# Fitting a helical minibinder to a cyanobacterial methyltransferase

A site that mixes greasy and charged side chains poses a chemical problem: a binder must cover the nonpolar surface without stranding polar groups away from water. The target here was such a case, a putative methylated DNA-protein cysteine methyltransferase from Cyanophyceae. All structures and binding outcomes described were computed, not measured.

Target sequence: MTKSEAFARIKAQVLRIVTTIPESKITTYQSIGEHLAVMPRHVAYILSQLDDNAKMDVPWYRVVSGDGSLGVPKRDPNGDPQACLLEREGIAVVGNAVHPSLEAFFLPCHELGHGIPRQERRAATPARAVDAGARNACGVTDNGGR

Starting binder, 69 residues: QKLSEKEEKKEILERMRKRIKELMESMFDLYQEFEERGDPEEFRELDREYDKVFKVFIKFLRFLKRLRQ

Here is the predicted structure of the unmutated complex.
Amino acid sequence: MTKSEAFARIKAQVLRIVTTIPESKITTYQSIGEHLAVMPRHVAYILSQLDDNAKMDVPWYRVVSGDGSLGVPKRDPNGDPQACLLEREGIAVVGNAVHPSLEAFFLPCHELGHGIPRQERRAATPARAVDAGARNACGVTDNGGR
Amino acid sequence: QKLSEKEEKKEILERMRKRIKELMESMFDLYQEFEERGDPEEFRELDREYDKVFKVFIKFLRFLKRLRQ
């Protein structure tokens, strides 16, 4: 068997969750990662590898870092930067971060209507996974373009 | 001929990118299996080292993307 089963399952769940983020709201890689019991970096990887068709269909741009930062530059297939896509929905971006704060627009993953049960982590990662912060709550895909 | 060589280079870079992505995804499966079935303290150690490797691969994938452009 050469196909990744766990990765494929997590990818599908990430995409399902992200699709449920309403217009004018955001969540974080940390929130999704906590919900799915994976690292936020795995969620970010999945979203970074979406093909152009998926990028037009999935609101990947509504997911940001736990501090509100957009991180590295990202664009949709039309060339529009993530900040531009957010601003079209009334979410201001200043200094590459959501403004005035993440809290103003944030929905934790468990408040989204995806229907995926929270997963438990058996070996908690120290510090960086738990105590960030103010708004962790929550965190697939499909990779349609390879 | 020079265009053909540039196209061959892009093909090699794309094959490399694809193989790295496949490796990362299969490693994720094994990493998840170890989280479920392995000793918790050993998993904490593995998780730290795995994250370092994952970061390196992400940077390399970005590099390969730049070379193809």
């Amino acid at each position: 068997m050469t196909k990744s089963e766990a990765f494929a399952r997590i990818k599908a769940q990430v995409l399902r969750i992200v699709t449920t983020i309403p217009e004018s709201k955001i969540t974080t890689y940390q929130s999704i990662g906590e919900h799915l019991a994976v690292m936020p970096r795995h969620v970010a990887y999945i979203l970074s590898q979406l093909d152009d068709n998926a990028k037009m269909d999935v609101p990947w741009y509504r997911v940001v870092s736990g501090d509100g930062s957009l991180g590295v530059p990202k664009r949709d297939p039309n060339g529009d930067p993530q900040a531009c896509l957010l601003e079209r929905e009334g979410i201001a971006v200043v200094g590459n971060a959501v403004h005035p704060s993440l809290e103003a627009f944030f929905l934790p993953c468990h408040e989204l209507g995806h229907g995926i049960p929270r997963q438990e982590r058996r070996a908690a990662t120290p510090a960086r996974a738990v105590d960030a912060g103010a708004r962790n709550a929550c965190g697939v895909t499909d990779n349609g373009g390879r | 001929q020079k265009l053909s060589e540039k196209e061959e280079k892009k093909e090699i870079l794309e094959r490399m990118r694809k193989r790295i992505k496949e490796l990362m995804e299969s490693m994720f499966d094994l990493y998840q299996e170890f989280e479920e079935r392995g000793d918790p303290e050993e998993f904490r150690e593995l998780d730290r080292e795995y994250d370092k490797v994952f970061k390196v691969f992400i940077k390399f994938l970005r590099f390969l993307k730049r070379l193809r452009q």

The binder's first helix laid Phe28 against the target's Ala6, Phe7, Ile10, Val38 and His42, while its second brought Tyr50, Asp51 and Phe54 to the target's Arg41, His42 and Tyr45. Each mutant was built on, and compared with, the best design so far, called the reference. All changes were in the binder.

## The second helix and the polar rim

The first mutant had glutamate in place of Asp47, which only grazed the target's Met39. Its predicted affinity rose above that of the reference. Glu47 formed a salt bridge with the target's Arg121, probably thanks to its extra methylene, and the backbone of binder residues 36 and 38 hydrogen-bonded to the target's Arg122. This mutant became the reference.

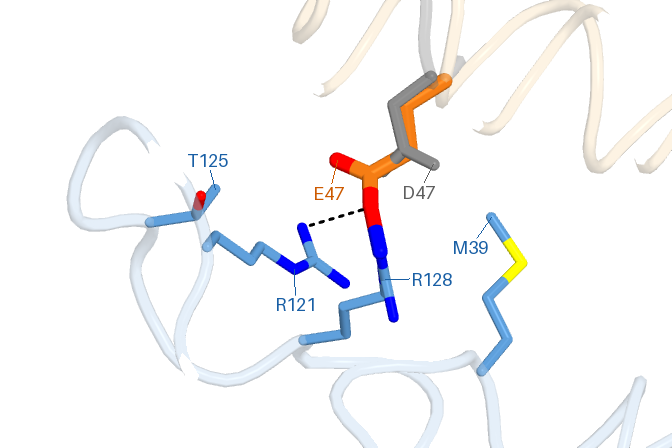
Glutamate (orange) in place of Asp47 (gray), with target residues, including Met39 and Arg121, in blue. Dashes in these pictures mark polar contacts in a single prediction; some don't hold up in repeat predictions, and the text doesn't count them.

Next came glutamates in place of Lys21 and Asp29, with leucine in place of Phe43. Lys21 had hydrogen-bonded to the target's Gln49, Asp29 had bonded to the target's backbone at Ala6 and Phe7, and Phe43 had brushed its Arg121. The predicted effect was to weaken binding greatly. No reliable pose emerged; disrupted hydrogen bonding was a possible cause, but no single change could be blamed.

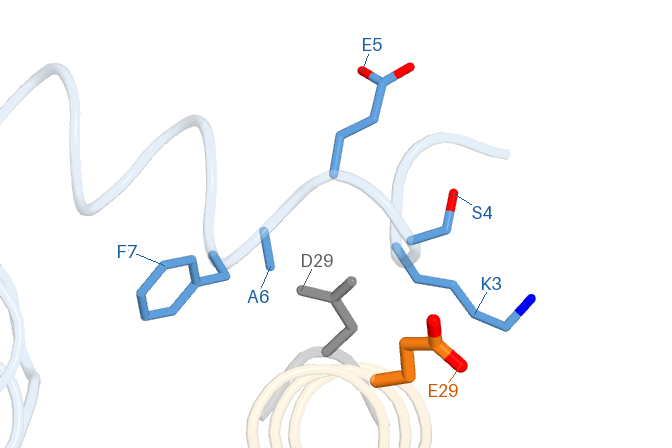
Glutamate in place of Asp29, laid onto the earlier pose near target residues Lys3 to Phe7.

Tyrosine in place of Arg62, which had no lasting target contact, gave a mutant expected to bind about as well as the reference. The ring just reached the target's Ser48 and Gly144, apparently burying too little surface to matter. It was not kept.

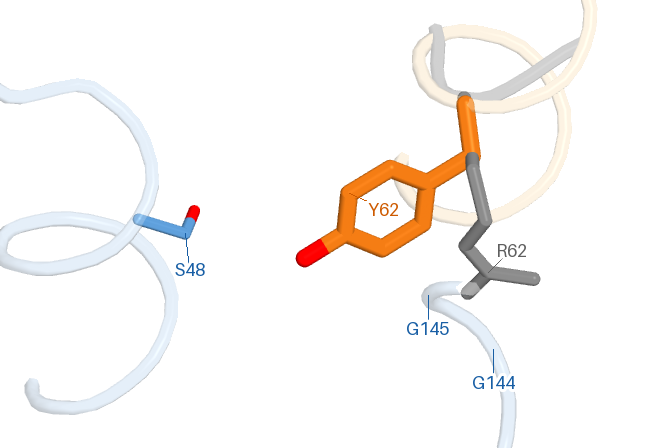
Tyrosine in place of Arg62 near the target's Ser48 and Gly144, with the old binder laid onto the new pose.

## Along the first helix

One mutant combined proline in place of Met16, arginine in place of Glu35 and glutamate in place of Lys65. Of the old residues, only Glu35 had reached the target, lightly, at Ala37, Arg121 and Arg122. Modelled affinity improved. Arg35 hydrogen-bonded to the target's backbone at Leu36 and Ala37, while Pro16 and Glu65 made no steady contact. The pose shifted: binder Tyr50 gained a hydrogen bond to the target's His42, and binder Asp29 lost its bonds to the target's backbone. Credit could not be divided, and all three changes passed into the new reference.

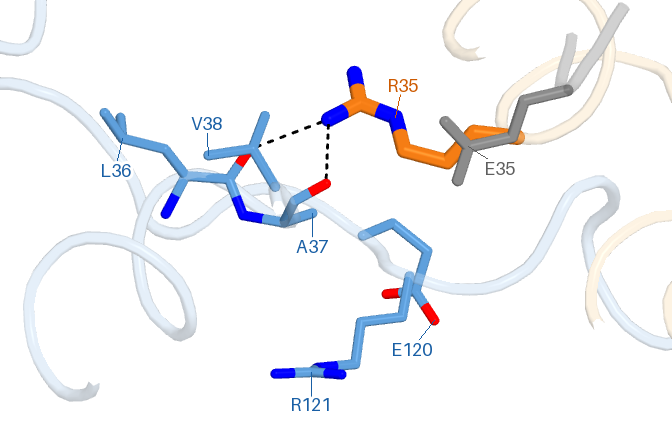
Arginine in place of Glu35, near the target's Leu36, Ala37 and Arg121.

Methionine in place of Lys21, isoleucine in place of Asp29 and tryptophan in place of Leu61 came together. The old residues had, respectively, hydrogen-bonded to the target's Gln49, bonded to its Ser4 and skimmed its Tyr45. Computed affinity stayed about level with the reference. In a shifted pose, Met21 and Ile29 gave up those bonds, while Trp61 lay against the target's Tyr45 and Gln49 and hydrogen-bonded to its Ser48. Gains may have offset losses, and the reference stood.

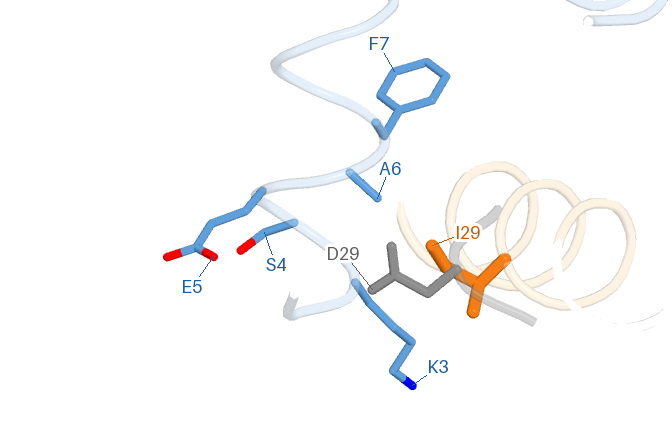
Isoleucine in place of Asp29, beside target residues Lys3 to Phe7.

Leucine in place of Glu36, which had no steady partner on the target, was predicted to leave binding as it was. The pose moved, but Leu36 only brushed the target's Ala123, evidently finding no pocket to fill. The change was set aside.

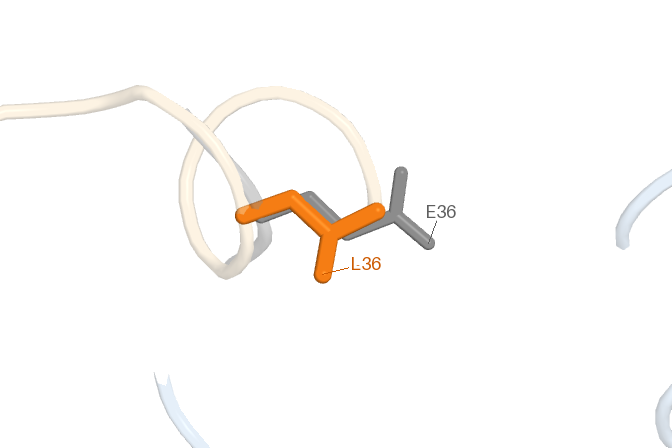
Leucine in place of Glu36, with the old binder laid onto the new pose and no target residue close enough to draw.

## Around the target's Arg41 and His42

Valine in place of Asp51 altered a residue that lay against the target's Met39 and Arg41 and formed a salt bridge with the latter. The mutant was predicted to bind less avidly than the reference. Val51 still touched Met39, but the pose shifted and both it and binder Ile58 lacked contact with Arg41. Losing the charge pair was a plausible cost, as was putting a beta-branched residue in a helix.

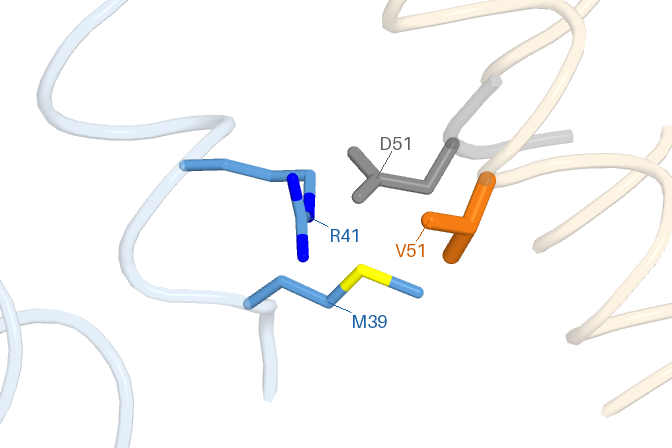
Valine in place of Asp51, with the target's Met39 and Arg41.

The next mutant carried lysine in place of Arg19, tyrosine in place of Phe28 and leucine in place of Tyr31. Arg19 had no steady target contact, Phe28 sat among the target's Ala6, Phe7, Ile10, Val38 and His42, and Tyr31 covered its Val38, Met39 and His42. Computed affinity worsened sharply. In a shifted pose, Tyr28 kept most of its neighbors but lost Val38, and Leu31 no longer held the target at all. Thinner aromatic cover probably contributed, though the changes were not separated here.

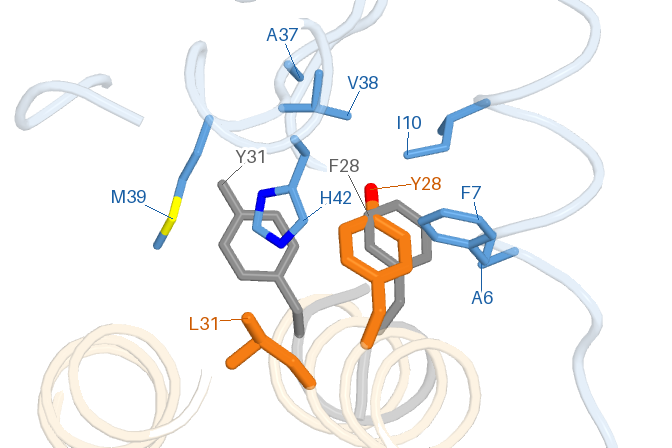
Tyrosine in place of Phe28 and leucine in place of Tyr31, near the target's Phe7, Val38, Met39 and His42.

Tyrosine in place of Glu25, glutamine in place of Phe28 and isoleucine in place of Arg35 followed. Glu25 had rested on the target's Phe7, Phe28 had filled the neighboring hydrophobic patch, and Arg35 had bonded to the target's backbone. Predicted affinity sank far below the reference, and no trustworthy pose was found. A polar amide would suit that patch poorly, although the other changes might have shared the responsibility.

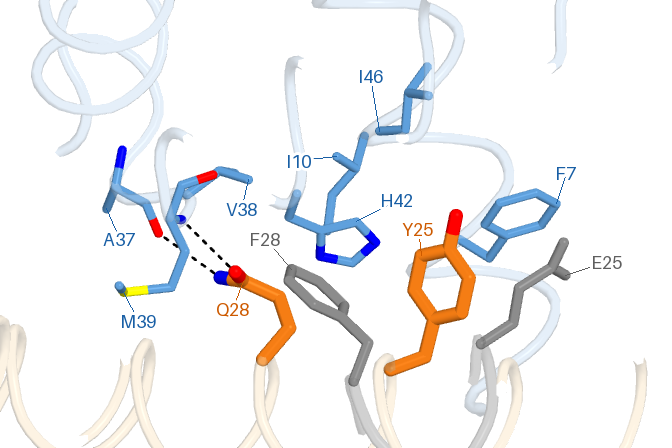
Glutamine in place of Phe28 and tyrosine in place of Glu25, near the target's Phe7, Ile10 and His42.

Glutamate in place of Asp51 lengthened the side chain that met the target's Met39 and Arg41. This was predicted to weaken binding severely. The salt bridge survived, but the pose shifted, and neither Glu51 nor binder Glu47 packed against Met39. Since valine had kept that packing and suffered less, a close fit seemed to matter at least as much as charge.

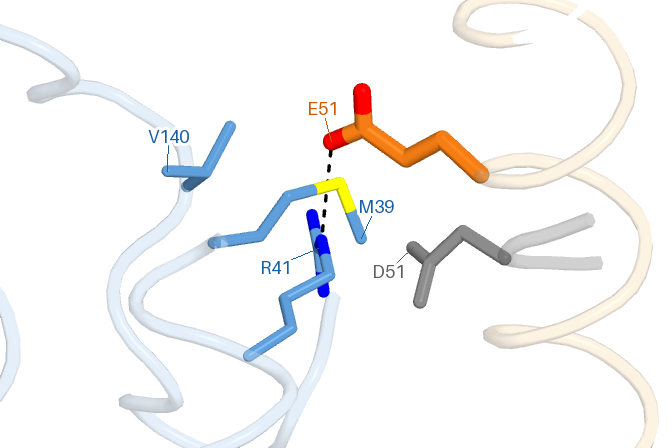
Glutamate in place of Asp51, with the target's Met39, Arg41 and Val140.

Another mutant had glutamine in place of Ser26, tryptophan in place of Phe28 and arginine in place of Tyr50. Ser26 had grazed the target's Ser4, Phe28 had occupied the hydrophobic patch, and Tyr50 had contacted the target's Met39 and hydrogen-bonded to its His42. The mutant was expected to bind far less avidly than the reference. With no dependable pose, explanations were tentative: the indole may have been too bulky, or Arg50 unwelcome near the target's arginines.

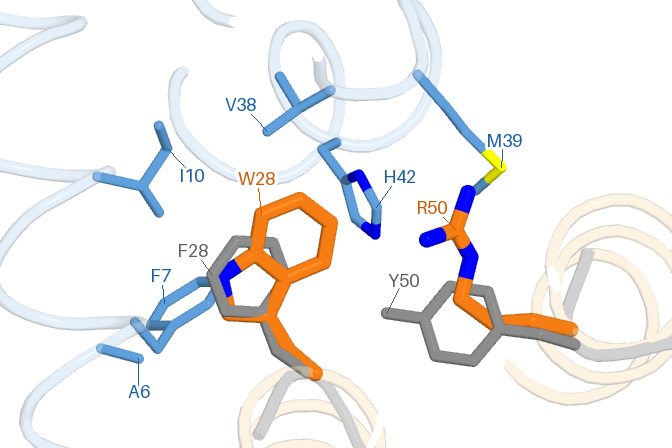
Tryptophan in place of Phe28 and arginine in place of Tyr50, laid onto the earlier pose near the target's Phe7, Met39 and His42.

## The aromatic patch and its surroundings

Lysine in place of Arg19, a residue without steady target contact, was then tested alone. Modelled affinity worsened. Lys19 made no steady contact either, so the interface offered no explanation. The loss was smaller than when positions 28 and 31 had also changed, suggesting that those changes had added harm.

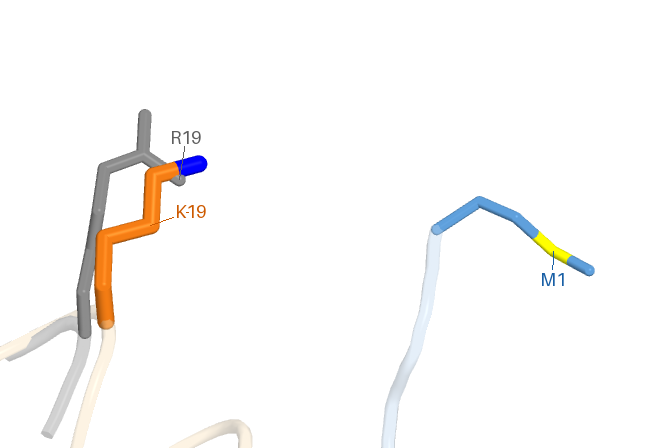
Lysine in place of Arg19, with the target's Met1.

With valine in place of Glu36, which had no lasting target contact, predicted affinity remained about level with the reference. Val36 skimmed the target's Arg121 and Arg122, and binder Arg35 and Phe43 settled against Arg121. These peripheral contacts appeared to add little, and valine, like leucine, was not kept.

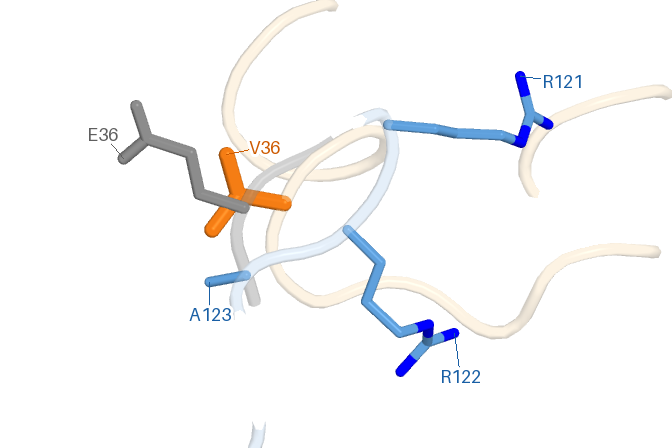
Valine in place of Glu36, near the target's Arg121, Arg122 and Ala123.

Isoleucine in place of Phe54 removed a ring that lay across the target's Arg41, His42 and Tyr45. The computed effect was weaker binding. Ile54 retained Arg41 and His42 but lost Tyr45, suggesting that the broad ring was needed to span this surface.

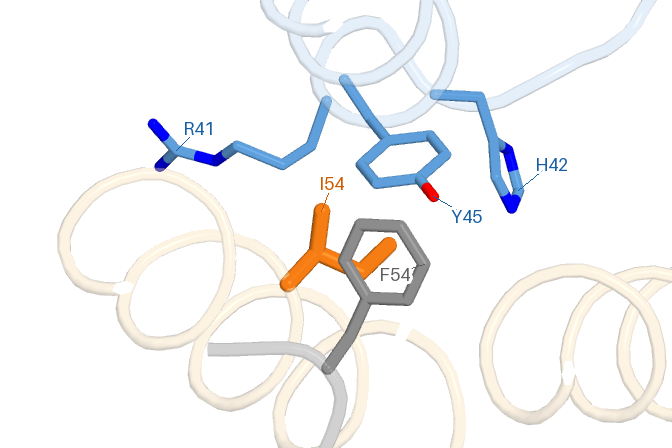
Isoleucine in place of Phe54, with the target's Arg41, His42 and Tyr45.

Alanine in place of Arg19 was combined with lysine in place of Glu25 and phenylalanine in place of Tyr50. Arg19 had no steady target contact; Glu25 had touched the target's Phe7 and bonded through its own backbone to the target's Ser4; Tyr50 had held the target's Met39 and His42. The mutant was predicted to bind much less avidly than the reference. Lys25 kept only the Phe7 contact, and Phe50 lost steady contact altogether. The tyrosine hydroxyl may have anchored that ring, but this was not tested alone.

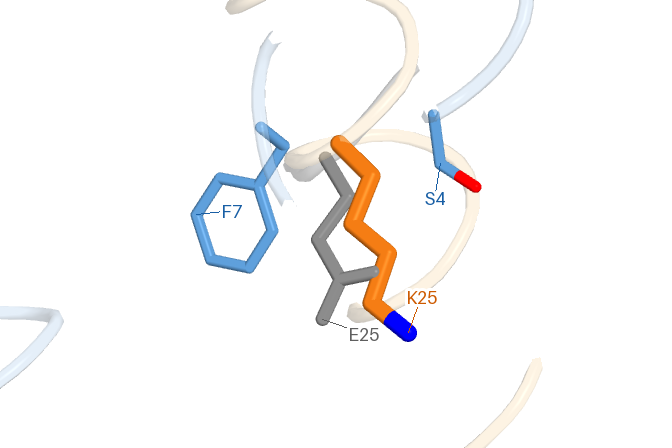
Lysine in place of Glu25, with the target's Ser4 and Phe7.

Leucine in place of Arg35 replaced a side chain hydrogen-bonded to the target's backbone at Leu36 and Ala37. Predicted affinity was maintained. In a shifted pose, Leu35 only grazed the target's Ala37, Arg121 and Arg122, so those bonds appeared dispensable. The earlier gain may have come from removing glutamate, or from the accompanying changes. The reference kept Arg35.

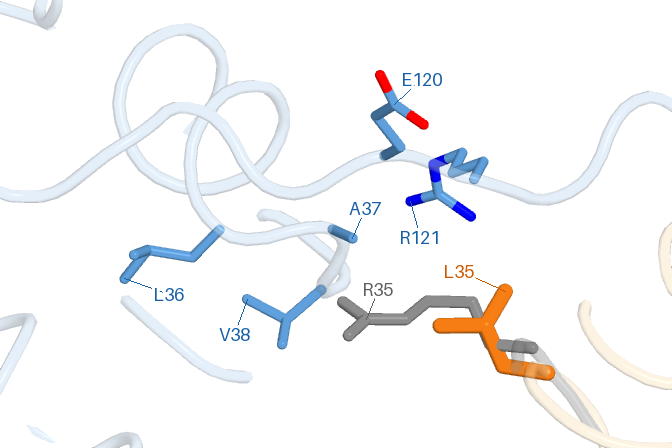
Leucine in place of Arg35, near the target's Leu36, Ala37 and Arg121.

Alanine in place of Arg19, which lacked a steady target partner, was also tried alone. Modelled affinity fell below the reference. Ala19 formed no steady contact, leaving the loss unexplained, as with lysine. It was milder than in the triple mutant, implicating position 25, position 50 or both there.

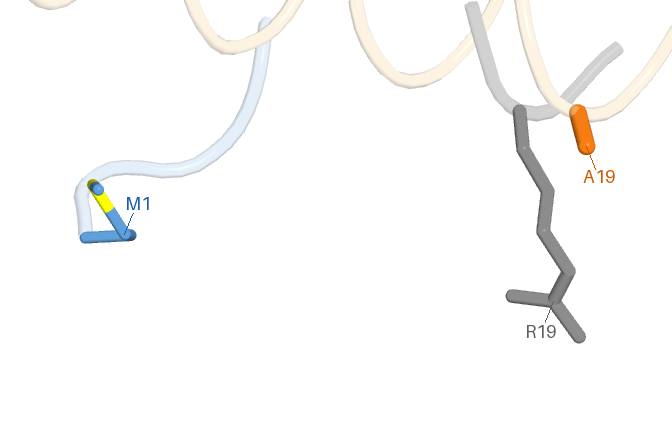
Alanine in place of Arg19, with the target's Met1.

## The connecting loop and the second helix

Glycine in place of Pro40 changed a loop residue that lightly touched the target's Arg122. It was predicted to strengthen binding. Gly40 made no steady contact, but binder Phe28 traded the target's Val38 for Tyr45 and Ile46, and binder Asp29 regained its bond to the target's Ala6 backbone. A more flexible loop may have let the helices seat better. This mutant became the reference.

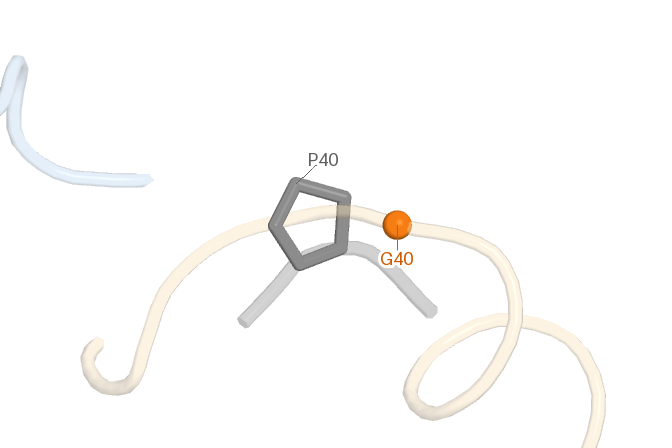
Glycine in place of Pro40, with the old binder laid onto the new pose and no target residue close enough to draw.

Proline in place of Asp51, the partner of the target's Met39 and Arg41, gave a mutant expected to bind far less avidly than the reference. No convincing pose was obtained. Proline removed the charge and, lacking a backbone amide hydrogen, probably distorted the second helix.

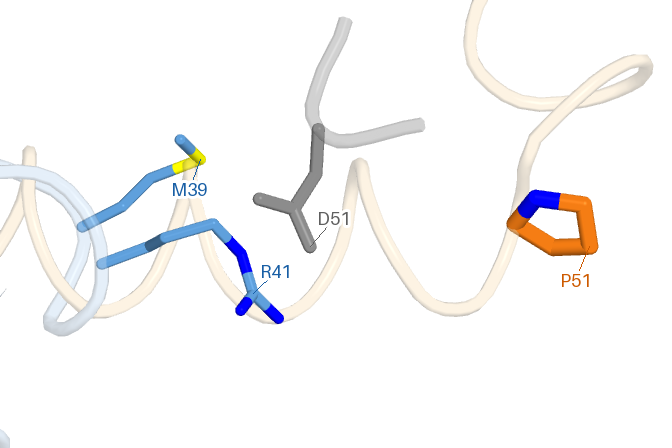
Proline in place of Asp51, laid onto the earlier pose near the target's Met39 and Arg41.

## The interface as a whole

The best design was the Gly40 mutant, which also carried Pro16, Arg35, Glu47 and Glu65. Its interface was modelled with confidence, and it was predicted to bind far better than the starting binder.

Final sequence: QKLSEKEEKKEILERPRKRIKELMESMFDLYQEFRERGDGEEFRELEREYDKVFKVFIKFLRFLERLRQ

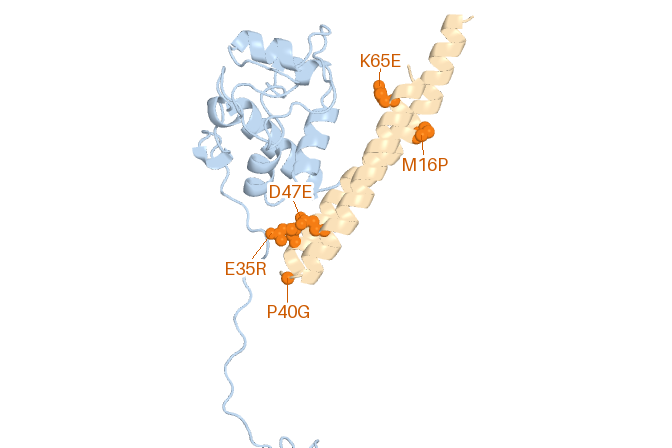
The final complex, with the target pale blue, the binder pale orange and side chains that differ from the start as orange spheres.

The predictions favored an aromatic center: binder Phe28 against the target's Phe7, Ile10 and Ile46, with binder Tyr31, Tyr50 and Phe54 covering the target's Met39, His42 and Tyr45. Only position 54 was tested alone, but every mutant that altered one of these rings fared worse. Beside them, the predictions favored a short acid, Asp51, against the target's Met39 and Arg41, where valine, glutamate and proline were all best avoided.

At the edges they favored glycine at binder position 40 and glutamate at 47, although the latter ended up against the target's Met39 without its original salt bridge. Binder Arg19 was best retained, for reasons the contacts did not reveal. Positions 35, 36 and 62 tolerated the hydrophobic replacements tried singly, but nonpolar surface there brought no predicted gain.